A binder for the antitoxin MazE6 of Mycobacterium tuberculosis faces a mixed chemical problem. It must cover a long, greasy helical surface while accommodating the charged side chains along its edges, and then follow an acidic tail that ends in tryptophan. Nothing here is measured: every structure and outcome is a computed prediction.

Target sequence: MKTAISLPDETFDRVSRRASELGMSRSEFFTKAAQRYLHELDAQLLTGQIDRALESIHGTDEAEALAVANAYRVLETMDDEW

Starting design, a helical minibinder of 85 residues: PSKEERKAARDRAYDYFIAATRIIARLGTIIAHTNPSQEALDLYNQLVDISAQIVDYLRDKDADAVEAAYDRFMSIAEETLALLQ

Modelled complex:
């Protein structure tokens, strides 16, 4: 789908320069940026819904902390040279 | 891509995995304190499966696959929560 948007000149110039440095088109850059912002907004909404559901339930923090600690241990096994 | 770009991609992929882990733990707590339908449990199990897939993609250093898996994860997580309410 094609659409037109209006951007501040400085923002357009920075996007153009950075997209070139990354080896992608401006369209690819905007698509990735929009997807990342949408991910963040969706995560915020879901987190809020989960928080509301958990308000009536005790003892939630300990299980989550353990799961996160285990996840970080898994990441420690990774080759972090990407 | 530059070393900076590869590191940023890695860090984002790691962040997706940690975020998915938190959501699984929290939905699991809701499940433990409610009477979930079998449909909700099936979706929850899919979330666990996707988290395992993310680990595999991290070992392959495949940032695009991690991001795509996280997108599927978030969609299923939203549906899972809706069934638990």
């Amino acid at each position: 789908m094609k659409t037109a948007i209006s951007l501040p000149d400085e923002t357009f110039d920075r996007v153009s320069r950075r997209a070139s440095e990354l080896g992608m088109s401006r369209s690819e850059f905007f698509t990735k940026a929009a997807q990342r912002y949408l991910h963040e907004l969706d995560a915020q909404l879901l987190t809020g819904q989960i928080d509301r559901a958990l308000e009536s339930i005790h003892g939630t923090d300990e299980a989550e902390a353990l799961a996160v600690a285990n996840a970080y241990r898994v990441l420690e096994t990774m080759d972090d040279e990407w | 891509p530059s070393k900076e770009e590869r590191k940023a991609a890695r860090d984002r992929a790691y962040d997706y995995f940690i975020a998915a882990t938190r959501i699984i733990a929290r939905l699991g707590t809701i499940i433990a304190h409610t009477n979930p339908s079998q449909e909700a449990l099936d979706l929850y199990n899919q979330l666990v499966d996707i988290s395992a897939q993310i680990v595999d993609y991290l070992r392959d250093k495949d940032a695009d696959a991690v991001e795509a898996a996280y997108d599927r994860f978030m969609s299923i997580a939203e549906e899972t929560l809706a069934l638990l309410q």

Each round edits the parent, meaning the best design so far. Edits always refer to binder positions.

## Round 1: D71R

Binder D71, on helix 3, rests against target H39 and hydrogen-bonds to it. The D71R variant is predicted to bind more strongly, and it becomes the parent. Arginine still touches H39 but makes no hydrogen bond, and binder Y16 also loses its bond to that histidine. The benefit may therefore come from the change in charge, since the target is acidic overall.

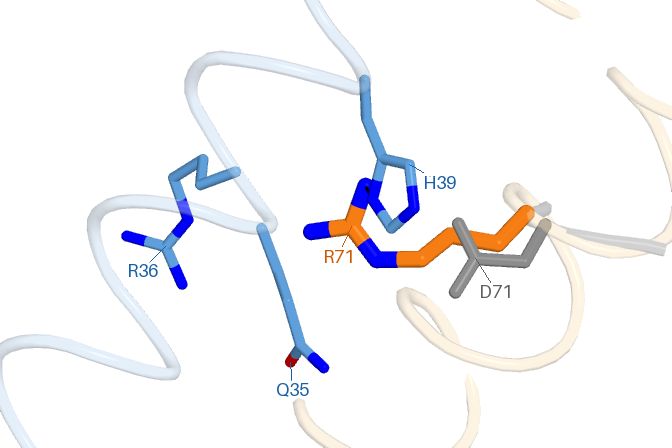
D71R near target Q35, R36 and H39, with the old side chain in gray, the new one in orange and target residues in blue. Throughout, dashed lines are the polar contacts of just the one model drawn; the text follows the consensus of the predictions, so the two can differ.

## Round 2: L81T

Let's talk about L81T, which replaces a helix 3 leucine lying against target L46, Q49 and I50. It is predicted to hurt binding slightly, so the parent stays. Threonine reaches the same residues, but being smaller and more polar, it probably covers this largely hydrophobic patch less well.

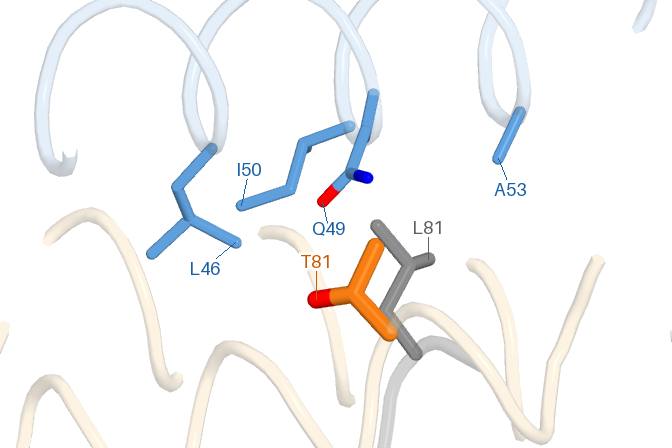
L81T with target L46, Q49, I50 and A53.

## Round 3: L58Y

Binder L58, on helix 2, nestles against target M78 and W82. Following L58Y, the target is expected to be bound slightly less well than by the parent, and leucine stays. Tyrosine keeps those contacts, reaches target L75 and hydrogen-bonds to target D79. Nearby, binder R10 trades its hold on target D80 for a salt bridge with D79, and binder F17 loses target V74. Making room for the ring may cost more than its contacts return.

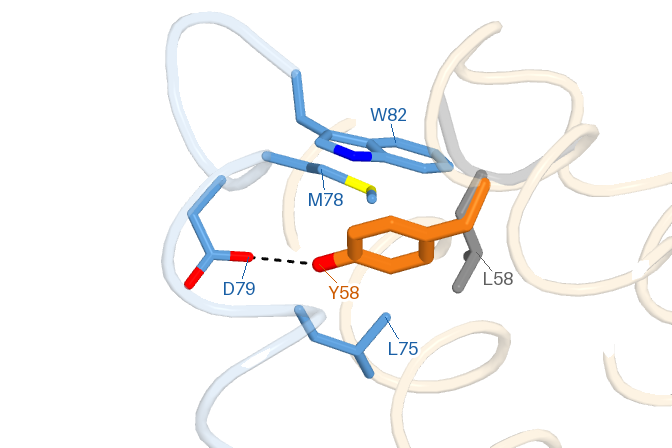
L58Y among target L75, M78, D79 and W82.

## Round 4: R59T

Binder R59, also on helix 2, hydrogen-bonds to target T77 and leans on M78. R59T leaves the design an about equally good binder in the prediction, and is not kept. Threonine only grazes M78 and lacks the hydrogen bond, which suggests that the arginine's contacts add little.

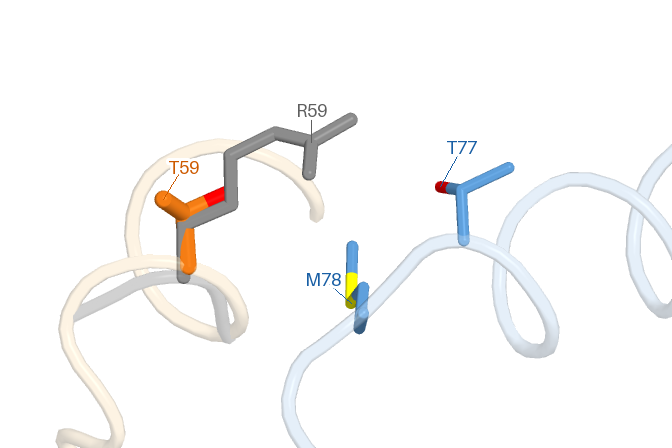
R59T beside target T77 and M78.

## Round 5: R22K/R71Q

Binder R22, on helix 1, lies against target V68 and forms a salt bridge with E64, while binder R71 touches target H39. The R22K/R71Q variant is predicted to bind about as strongly as the parent, which stays. Lysine keeps both neighbours without the salt bridge, and glutamine hydrogen-bonds to H39. The bridges from binder R26 to target D51 and binder E67 to target R36 also disappear. This round alone cannot tell whether both edits are harmless or their effects cancel.

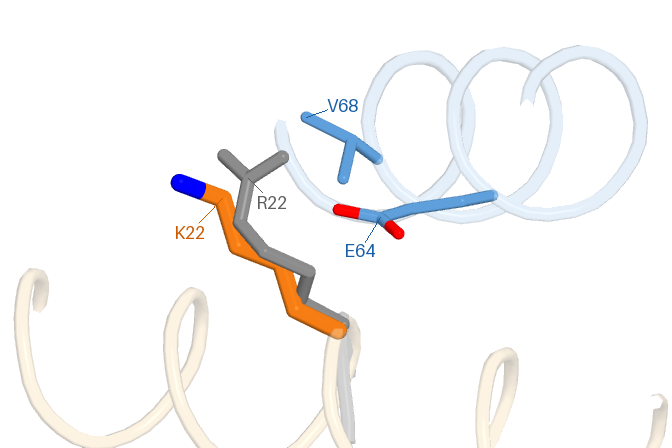
R22K with target E64 and V68.

## Round 6: R10K

Consider R10K, at a helix 1 arginine that touches target D80 and W82 and hydrogen-bonds to the D80 backbone. It makes no appreciable difference to predicted binding and is not carried forward. Lysine loses the bond but touches both residues, so a long, positive side chain may be enough beside the acidic tail.

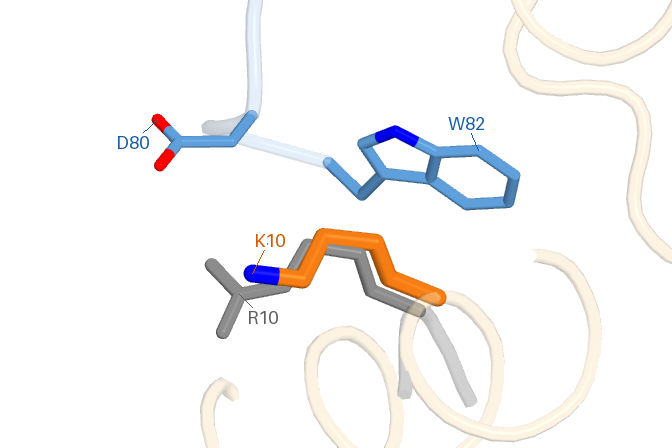
R10K next to target D80 and W82.

## Round 7: R12I

Binder R12, on helix 1, sits close to another positive charge, target R36. Following R12I, the target is predicted to be bound worse than by the parent, so arginine stays. Isoleucine settles against R36, while binder E67 loses its salt bridge to that residue. Removing an apparent repulsion need not help: this charged neighbourhood may be a poor place for a hydrophobic side chain.

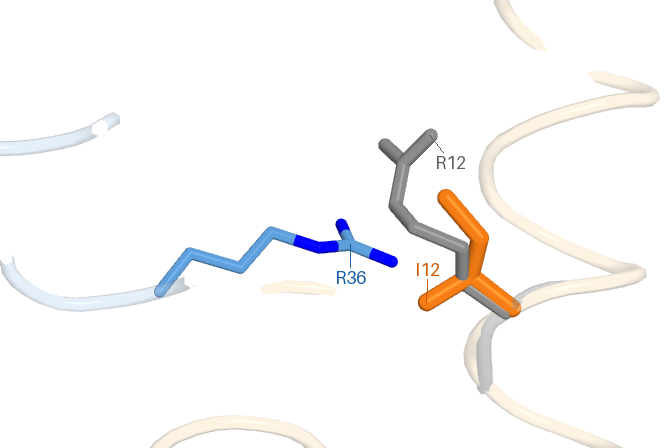
R12I beside target R36.

## Round 8: Y14F/R22K

On helix 1, binder Y14 touches target L75, and binder R22 pairs with target E64 alongside V68. Y14F/R22K leaves the design a slightly weaker binder by computation, and neither edit is kept. Phenylalanine contacts target L75 and M78, while lysine again gives up the E64 salt bridge. Binder R26 and E67 lose the same bridges as in round 5. The missing hydroxyl or the lost charge pairs could be responsible, but neither edit is tested alone.

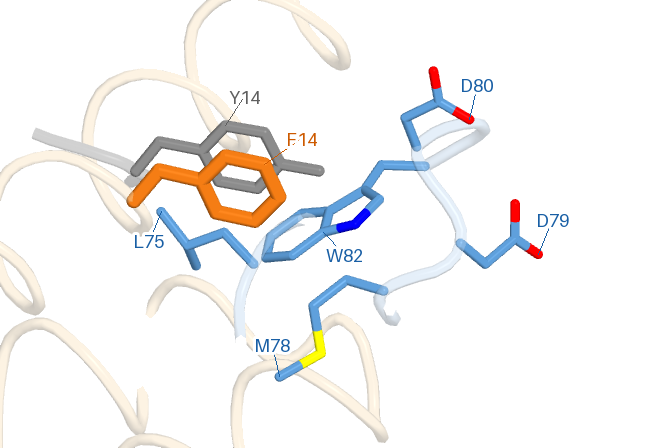
Y14F with target L75, M78, D79, D80 and W82.

## Round 9: R71E

Binder R71 rests against target H39 without a hydrogen bond. The R71E variant is predicted to bind less strongly, so the parent stays. Glutamate hydrogen-bonds to H39, and binder Y16 regains its own bond there, much as in the starting design. Both acidic residues now trail arginine despite these bonds, suggesting that negative charge is unwelcome here.

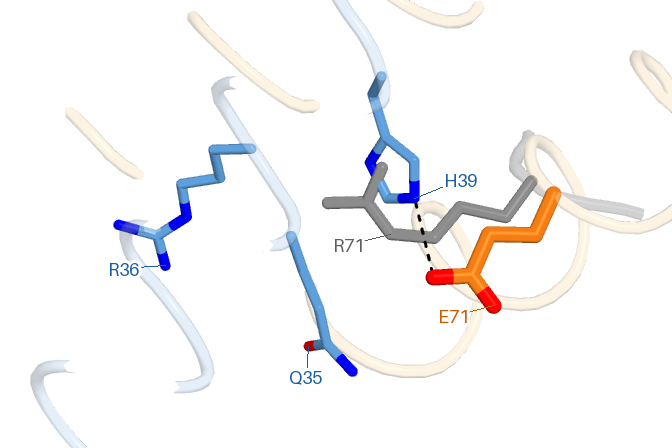
R71E near target Q35, R36 and H39.

## Round 10: R12F/A13L

Let's turn to R12F/A13L, on helix 1, where binder R12 lies near target R36 and binder A13 touches target W82. The pair is predicted to hurt binding greatly and is discarded. Phenylalanine meets R36 and leucine meets W82, but binder R6 no longer lies against W82 and binder R10 loses its grip on target D80. Leucine may crowd the tail out of place, though its share is uncertain because replacing R12 was already costly in round 7.

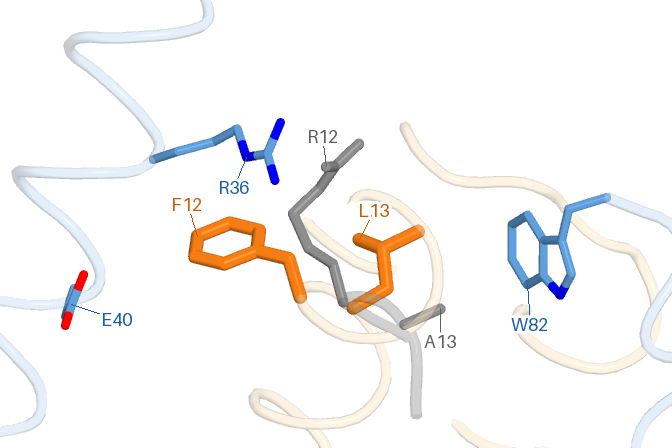
R12F/A13L with target R36, E40 and W82.

## Round 11: N45D/E78Q

Binder N45, on helix 2, has no lasting contact with the target, and binder E78, on helix 3, only brushes target L46. Following N45D/E78Q, the target is expected to be bound about as well as by the parent, which is retained. Aspartate likewise finds no stable partner, while glutamine rests on L46 and hydrogen-bonds to the backbone of target D42. These additions appear to be worth little, unless N45D offsets them.

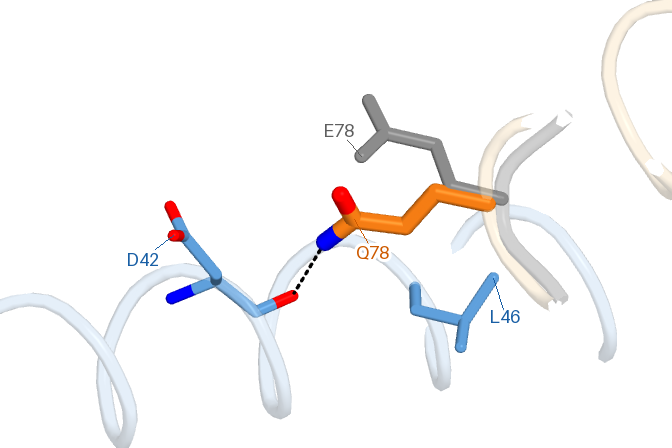
E78Q beside target D42 and L46.

## Round 12: R71Q

Binder R71, against target H39, now becomes glutamine with no accompanying edit. R71Q leaves the design an about equally good binder as modelled, and the parent stays. Glutamine touches and hydrogen-bonds to H39, while the bridge between binder E67 and target R36 is lost. Since a neutral residue matches arginine, avoiding negative charge seems more important than supplying positive charge. The result also suggests that R22K has little effect in round 5.

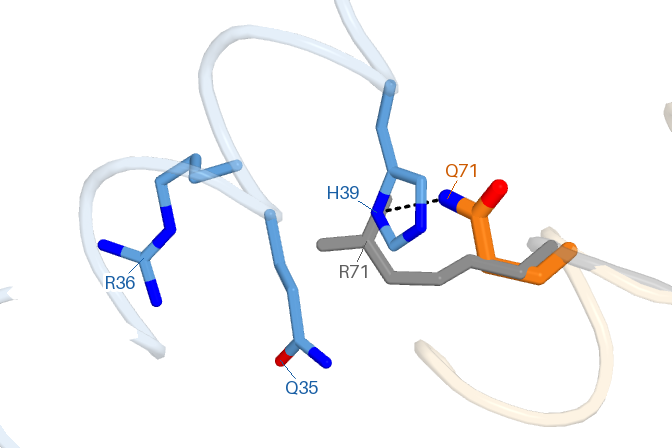
R71Q near target Q35, R36 and H39.

## Round 13: F17Y/R71Y

Binder F17, on helix 1, sits against target A71, V74 and L75, while binder R71 meets target H39. The F17Y/R71Y variant is expected to bind more strongly, and both edits pass into the new parent. Each tyrosine keeps its predecessor's partners, and binder E67 now also presses against target R36. An uncharged aromatic ring may suit the histidine, or the added hydroxyl at position 17 may help. The contacts do not settle which edit matters.

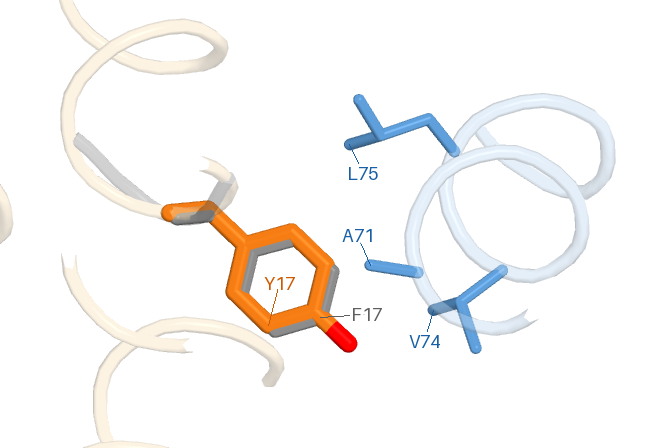
F17Y against target A71, V74 and L75.

## Round 14: E5F

Let's talk about E5F, near the start of helix 1, where the glutamate touches target L22 and lies close to the similarly charged target E21. It is predicted to help binding slightly, and this variant becomes the parent. Phenylalanine lies against target R18 and L22. It probably relieves the repulsion while offering more nonpolar surface to the leucine and the arginine's long side chain.

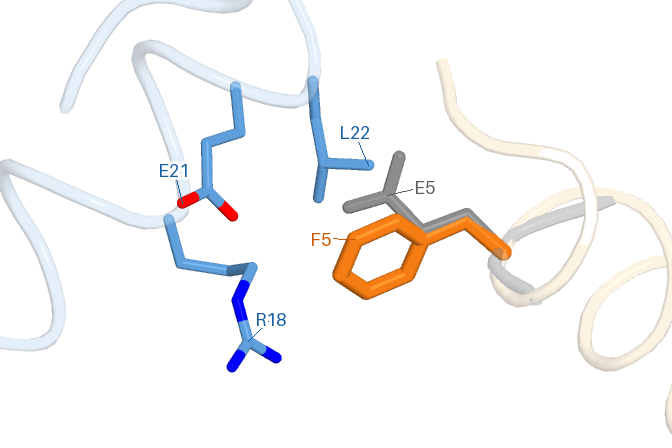
E5F with target R18, E21 and L22.

## Round 15: E78K

Binder E78 makes only glancing contact with target L46. Following E78K, the target is expected to be bound about as well as by the parent, so glutamate stays. Lysine hardly reaches L46 either, suggesting that charge matters little at this peripheral position.

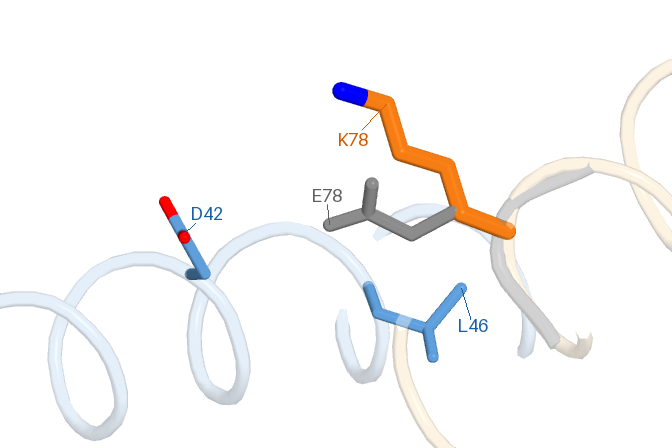
E78K beside target D42 and L46.

## What the target wants

The best design carries E5F/F17Y/D71Y relative to the start and is predicted to bind far better, with a confidently modelled interface.

Final sequence: PSKEFRKAARDRAYDYYIAATRIIARLGTIIAHTNPSQEALDLYNQLVDISAQIVDYLRDKDADAVEAAYYRFMSIAEETLALLQ

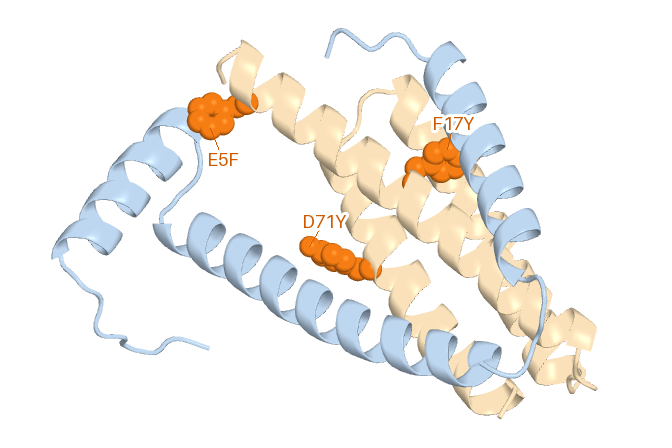
The final complex, with the target in pale blue, the binder in pale orange and the E5F/F17Y/D71Y side chains as orange spheres.

The predictions favor a long hydrophobic face flanked by complementary charges. Binder Y14, Y17, I18 and T21 cover the target helix from A67 to L75, while binder I23, L27, I30, M74 and L81 cover the target stretch from A43 to L54. Binder R22 and R26 pair with target E64, with R26 also reaching target D51. Binder R6, R10 and K61 hold the acidic tail and, with A13 and L58, surround target W82.

Among the edits, the predictions favor a non-acidic residue at binder position 71, the tyrosine pair at 17 and 71 and, slightly, phenylalanine at 5 and the original leucines at 58 and 81. Binder positions 59 and 78 tolerate the changes tried, and 10 accepts lysine. The predictions argue against a hydrophobic replacement for binder R12, especially together with more bulk at 13, and against treating an extra hydrogen bond as a gain in itself.